Designing a nanobody against the thioredoxin-like protein Clot

The surface that this nanobody covered on Clot, a thioredoxin-like protein from flowering plants (Mesangiospermae), was a mixture of short helical stretches and loops. What is described here comes from computation: the structures were modelled, and every change in binding was predicted rather than measured.

Target sequence: MPLKLLDATISTFDSVFEKFRAEAPKNKANLIVFLADKDPSTSLSWCPDCVRAEPVIYKKLEATADDVALLRAYVGDRPTWRNPVHPWRVDSRFKLTGVPTLVRWENDAIKGRLEDHEAHVERKIDALVAGN

Starting nanobody: QVQLVETGGGLVQPGGSLKLSCAASGSIVSSYNTGWYRQAPGKQRELVATMFRDGGTYSEDSVKGRFTISRDNAKNTVYLQMNSLKPEDTAVYYCNADRVHLDFLEYWGQGTQVTVSS

Predicted starting complex, target first:
Amino acid sequence: MPLKLLDATISTFDSVFEKFRAEAPKNKANLIVFLADKDPSTSLSWCPDCVRAEPVIYKKLEATADDVALLRAYVGDRPTWRNPVHPWRVDSRFKLTGVPTLVRWENDAIKGRLEDHEAHVERKIDALVAGN
Amino acid sequence: QVQLVETGGGLVQPGGSLKLSCAASGSIVSSYNTGWYRQAPGKQRELVATMFRDGGTYSEDSVKGRFTISRDNAKNTVYLQMNSLKPEDTAVYYCNADRVHLDFLEYWGQGTQVTVSS
């Protein structure tokens, strides 16, 4: 089963998230990963924790036989993220504290969450996808 | 307030080795990722290697196998061992300590020049 990807920036998040929510009943798992933007000069995230976690997340999600959707929410550049009132830090649904953050979205709410130091850990990603 | 001081840069022939040190004025090992960036003339600053606070490491593909990042927690110091140096490694190397994954605290050293010339 191919991984269903959606990408959003701060400015496009509301519309992309609505599509994500509308398609959610069709999938066995629906996840959001909050990521640092990629540096255009290197094509690598400006956050080393994201550089470490992203390949592992994609590997685990692409290996599943079930329909899985992943919304990649890009938090912006370093100055944008460092703002203590960043929209997703203050958003009551997410209350984002770090990147990467990987969440399971189920029944219109977060039902599981891996913080920045967990999001690269294979067994935790597997458990999150399974709903455990 | 954290201050970072890099040492160990210099002029070296291709194939040679250098070891860079980054000494911190405050305790950084339990709270910060630390790492090395470099900036060659006319280029943007690029990540070279990271020491995560959990002890894991990451190295950029172009330096993998040649550069090794390590730390000494007692000395509050992070190292970059650079072997098999090439002219394209010529750059100013910067030490960085940050919690950019969590918040807005970030510190940079002044940089140390590494020149690899034939």

Numbering runs sequentially along each chain and follows no antibody scheme. On the target, the helices supplied Pro48, Asp49, Val51, Arg52, Arg78, Trp81, Arg82 and Arg89, while the loops supplied Ser41, Leu44, Trp46, Cys47, Thr97 and Asp116, among others. The nanobody met them mostly through its binding loops CDR2 and CDR3. Each step altered nanobody residues in the current lead, the best design up to that point, and was compared with it.

Step 1. Leu105Gly, in CDR3, was predicted to improve binding and became the current lead. Leucine had made no steady contact, and glycine only grazed target Arg82. Nearby, binder Asp98 gained a salt bridge to Arg82, and binder Leu102 gained a backbone hydrogen bond to target Thr97, though other loop contacts were lost. Glycine may have let the loop settle differently.

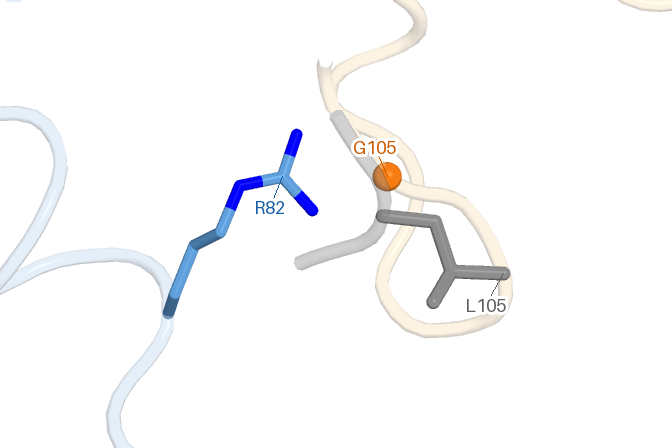
Leu105Gly beside target Arg82, with the old side chain in gray, the new one in orange and target residues in blue. The close-ups each come from a single predicted structure, whose polar contacts are dashed; the text follows the consensus of the predictions, so the two can differ.

Step 2. Val100Phe + Leu102Pro + Glu106Asp, all in CDR3, ranked about level with the current lead and was not kept. The phenylalanine reached target Pro48 and Arg78, and the aspartate preserved a salt bridge to Arg78. Proline, which has no backbone NH, lost the hydrogen bond to target Thr97. Gains and losses may have cancelled.

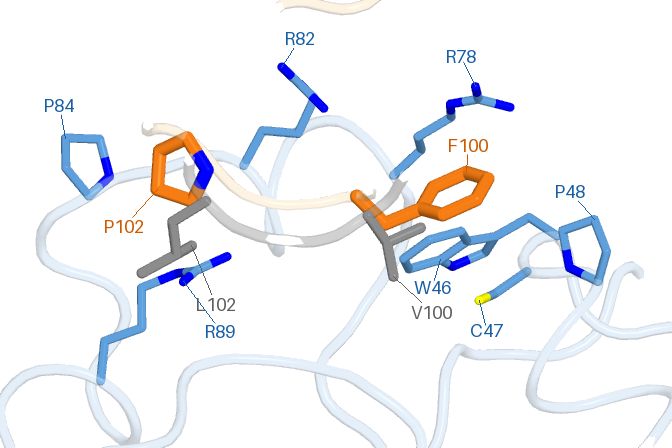
Val100Phe and Leu102Pro, with target Trp46, Pro48, Arg78 and Arg82.

Step 3. His101Arg, in CDR3, left predicted binding essentially unchanged, so histidine stayed. Histidine had rested against target Thr97, whereas arginine lay against Asp116 and formed a salt bridge with Glu115. Binder Leu102 also lost its packing on Thr97, so the new charge pair brought no net gain.

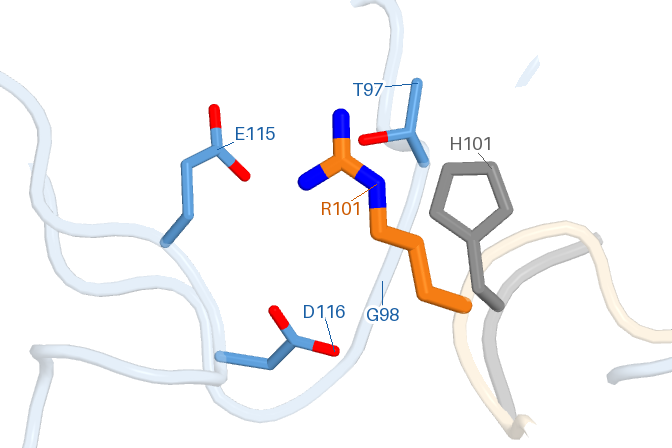
His101Arg, with target Thr97, Glu115 and Asp116.

Step 4. Thr50Glu + Gly56Asn + Arg99Thr, spanning CDR2 and CDR3, ranked far lower and was discarded. Thr50 had sat against target Pro48, Gly56 had brushed Arg52, and Arg99 had made a backbone hydrogen bond to Arg82. The variant could not be placed reliably on the target, and no single substitution could be blamed.

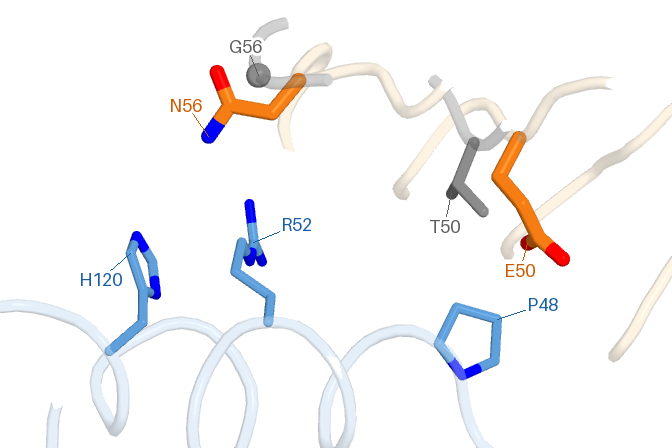
Thr50Glu and Gly56Asn, with target Pro48, Arg52 and His120.

Step 5. Asn33His + Asp54Trp + Asp98Trp, one in each CDR, was expected to hurt binding severely and was dropped. Asn33 had hydrogen-bonded to target Asp49, Asp54 had paired with Arg52, and Asp98 with Arg78 and Arg82. Bulkier rings replaced all three polar side chains, and no trustworthy binding geometry emerged to separate their effects.

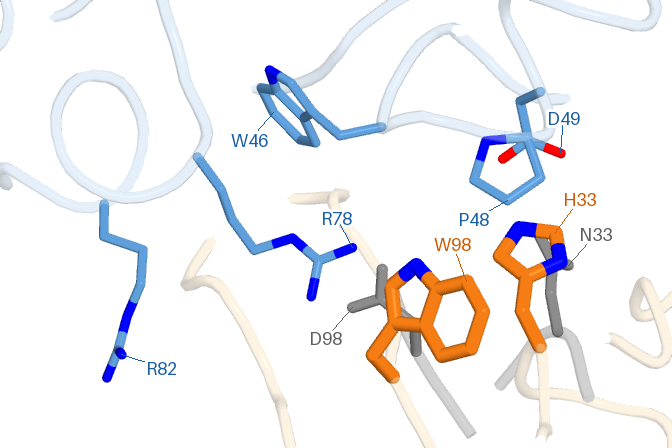
Asp98Trp and Asn33His, with target Trp46, Asp49, Arg78 and Arg82.

Step 6. Tyr58Trp, in CDR2, was predicted to stabilize the complex and was carried forward. Tyrosine had covered target Val51, and tryptophan covered both Val51 and Leu44. The larger ring probably buried more of this nonpolar patch.

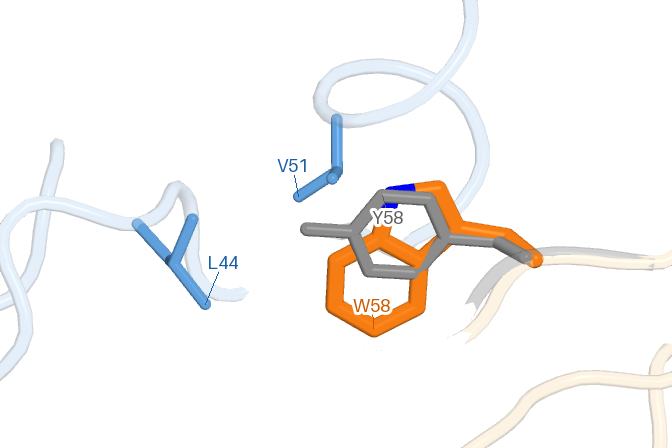
Tyr58Trp, with target Leu44 and Val51.

Step 7. Asp98Met, in CDR3, had a large positive predicted effect and gave the new current lead. The salt bridges to target Arg78 and Arg82 gave way to packing against Trp46 and Pro48. Binder His101 also gained a hydrogen bond to target Asp116. Exposed salt bridges compete with water, so a flexible hydrophobic chain on these rings was plausibly worth more.

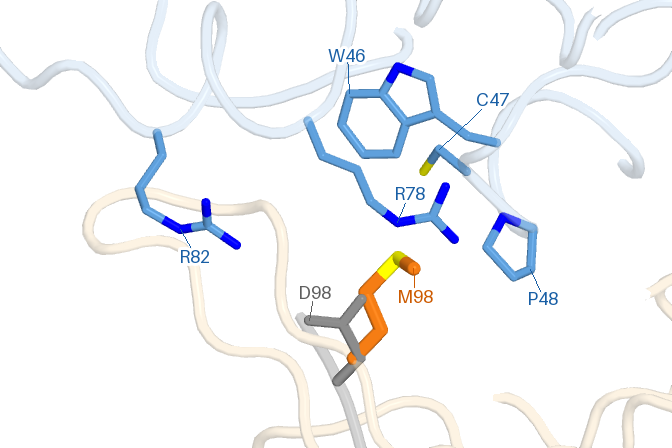
Asp98Met, with target Trp46, Pro48, Arg78 and Arg82.

Step 8. Asn33His, in CDR1 and this time alone, ranked lower and was rejected. Histidine kept the hydrogen bond to target Asp49 and added packing against it, while binder Arg53 gained a salt bridge to the same residue. These added contacts did not explain the decline.

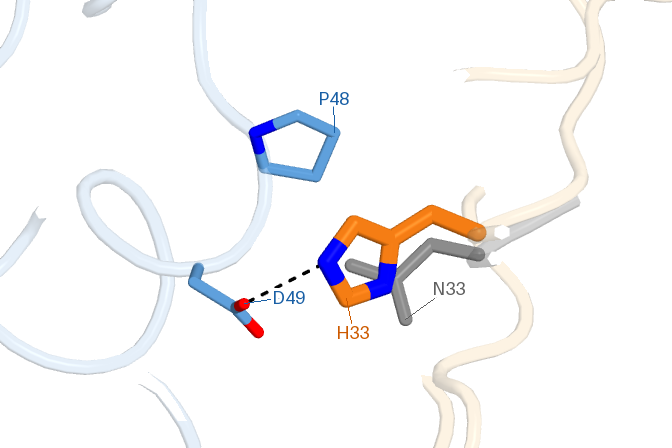
Asn33His, with target Pro48 and Asp49.

Step 9. His101Met, in CDR3, was predicted to impair binding and was not retained. Histidine had fitted against target Thr97 and Asp116 and hydrogen-bonded to the latter, while methionine made only glancing contacts. Since arginine had been tolerated earlier, this acidic corner seemed to prefer a hydrogen-bond donor.

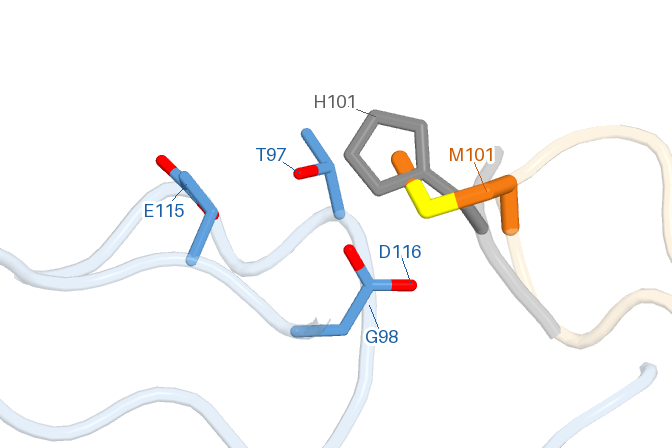
His101Met, with target Thr97, Gly98, Glu115 and Asp116.

Step 10. Asp54Trp, in CDR2, was on its own predicted to destabilize the complex greatly and was set aside. It removed the salt bridge to target Arg52, and the modelled placement became unreliable. Lost charge and added bulk may both have contributed, and this substitution might have sufficed to explain step 5.

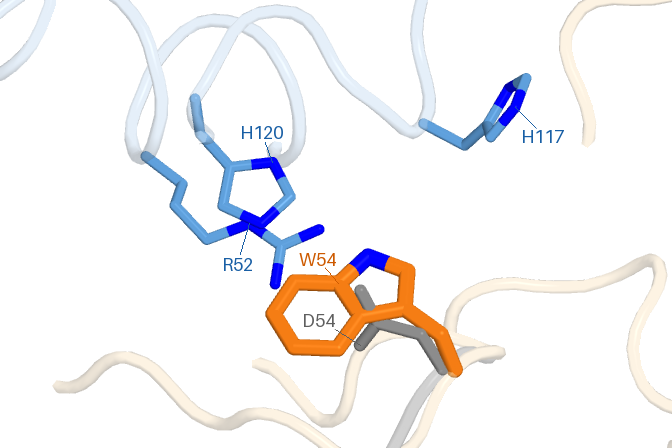
Asp54Trp laid onto the earlier design's pose, with target Arg52, His117 and His120.

Step 11. Phe52Asp, in CDR2, ranked far below the current lead, which stood. The phenylalanine had lain across target Pro48, Asp49 and Arg52, and with aspartate there was no dependable model of the complex. The likely costs were lost packing and a negative charge close to Asp49.

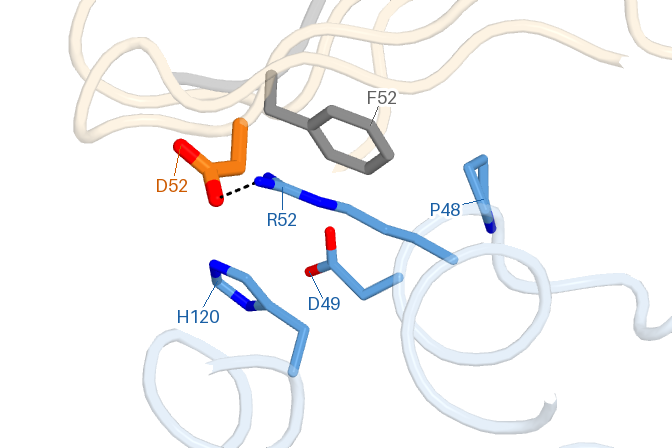
Phe52Asp, with target Pro48, Asp49, Arg52 and His120.

Step 12. For Phe52Glu, the predicted effect was strongly negative, and phenylalanine remained. The longer acid might in principle have reached target Arg52, but again no reliable arrangement was found. The two acids together suggested that this position needed the ring's broad nonpolar face.

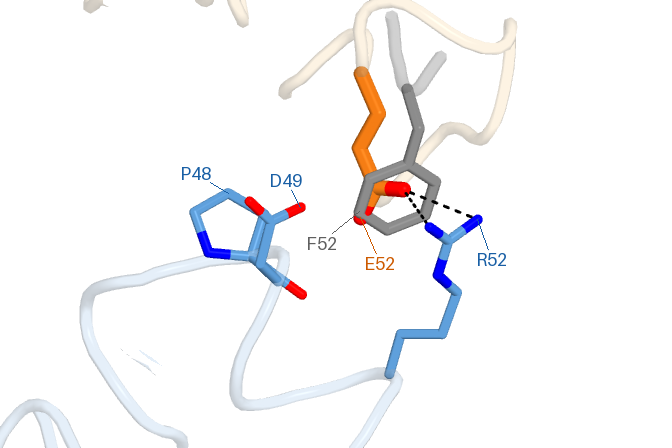
Phe52Glu, with target Pro48, Asp49 and Arg52.

Step 13. Asp54Asn, in CDR2, was expected to hurt binding and was not adopted. The salt bridge to target Arg52 dwindled to faint contact with Arg52 and His117, and binder Trp58 lost touch with target Leu44. Asparagine is close to aspartate in size but neutral, so the charge itself appeared to matter. Its similar shape may explain why it fared less badly than tryptophan.

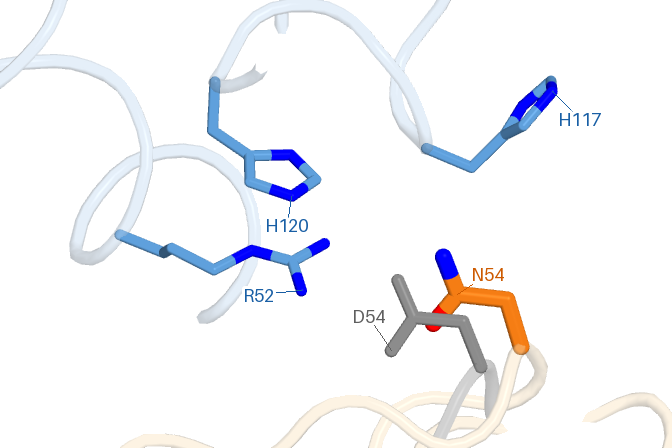
Asp54Asn, with target Arg52, His117 and His120.

Step 14. Met98Thr, in CDR3, was predicted to impair binding sharply, and methionine was kept. Threonine made no lasting contact with the target. Short and branched, it presumably could not reach Trp46 and Pro48 as methionine had, which implied that step 7 had done more than remove a charge.

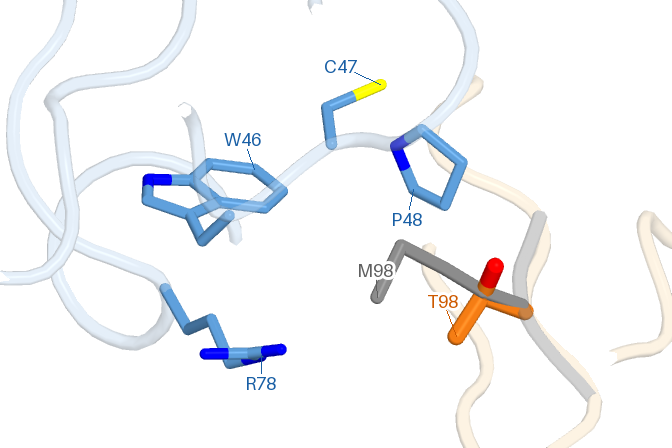
Met98Thr, with target Trp46, Cys47, Pro48 and Arg78.

Step 15. Val100Tyr, in CDR3, ranked much lower and was abandoned. Tyrosine still contacted target Trp46 and Cys47 and reached Pro48, but the backbone hydrogen bond to Trp81 disappeared. Binder Met98 lost its contact with Pro48, Phe104 with Trp46, and Arg53 its salt bridge to target Asp116. Phenylalanine had been tolerated within step 2, so the trouble may have been the hydroxyl or crowding with the newer Met98, rather than ring size alone.

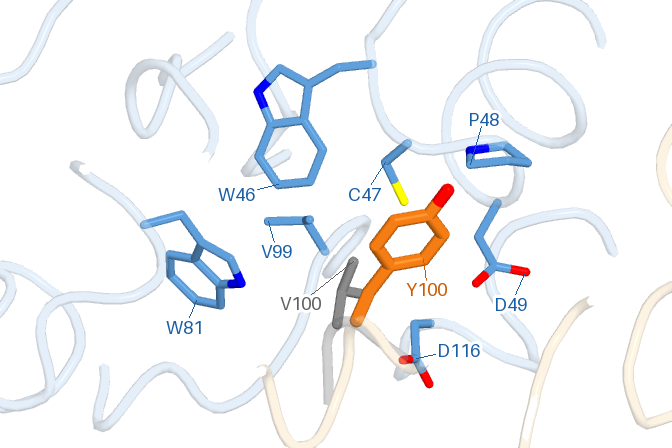
Val100Tyr, with target Trp46, Cys47, Pro48 and Trp81.

Step 16. Thr50Asn + Leu102Gly + Gly105Leu, in CDR2 and CDR3, was expected to help binding and became the current lead. Asn50 sat against target Pro48 as threonine had. Gly102 gave up side-chain packing on target Thr97 but kept the backbone hydrogen bonds to Thr97 and Arg89. The restored Leu105 made no steady contact, so the glycine from step 1 was not essential here. Elsewhere, binder Asn33 gained packing on target Pro48, and Val100 on Trp81. The benefit could not be assigned to any one substitution.

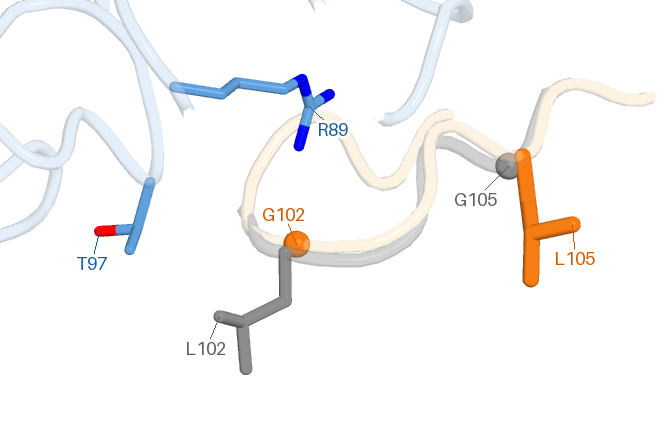
Leu102Gly and Gly105Leu, with target Arg89 and Thr97.

Step 17. Glu106Ser, in CDR3, had a neutral predicted effect and was not taken up. Serine lost the salt bridge and packing with target Arg78, and binder Met98 slipped off target Pro48. This charge pair apparently contributed little, unlike the one made by binder Asp54.

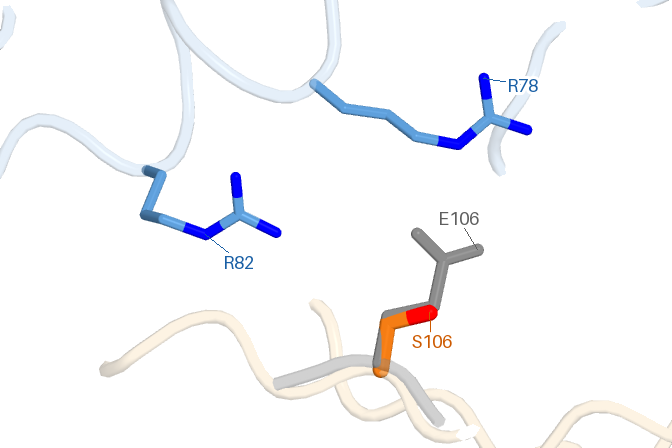
Glu106Ser, with target Arg78 and Arg82.

The best design overall came from step 16. It ranked far higher than the starting nanobody, and its interface was modelled with confidence. It carried Thr50Asn + Tyr58Trp + Asp98Met + Leu102Gly, with position 105 back to leucine.

Final nanobody: QVQLVETGGGLVQPGGSLKLSCAASGSIVSSYNTGWYRQAPGKQRELVANMFRDGGTWSEDSVKGRFTISRDNAKNTVYLQMNSLKPEDTAVYYCNAMRVHGDFLEYWGQGTQVTVSS

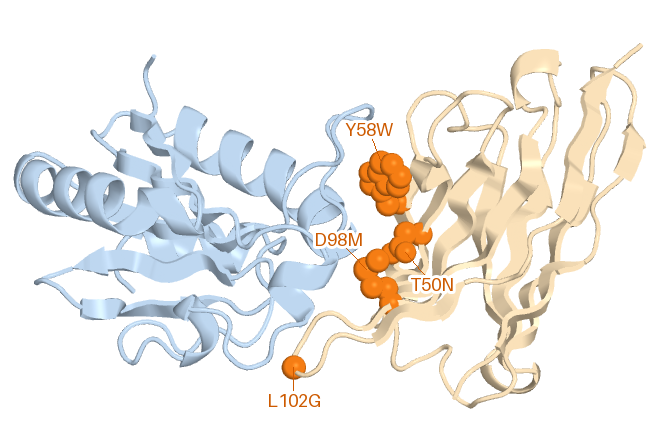
The whole final complex, with the target in pale blue, the nanobody in pale orange and side chains that differ from the start as orange spheres.

For this target, the predictions favored nonpolar packing around Trp46 and Pro48. That meant a long hydrophobic side chain at binder position 98, a compact valine at 100 and an aromatic ring at 52, with tryptophan at 58 extending the cover to target Leu44 and Val51.

The favored polar contacts were specific: an aspartate at binder position 54 for target Arg52, a hydrogen-bond donor at 101 near target Asp116, and asparagine rather than histidine at 33 for target Asp49. Binder position 102 could bond through its backbone without a side chain, and the acid at 106 was dispensable. The predictions argued against acids at binder position 52, loss of the charge at 54, a short polar residue at 98, tyrosine at 100 and methionine at 101.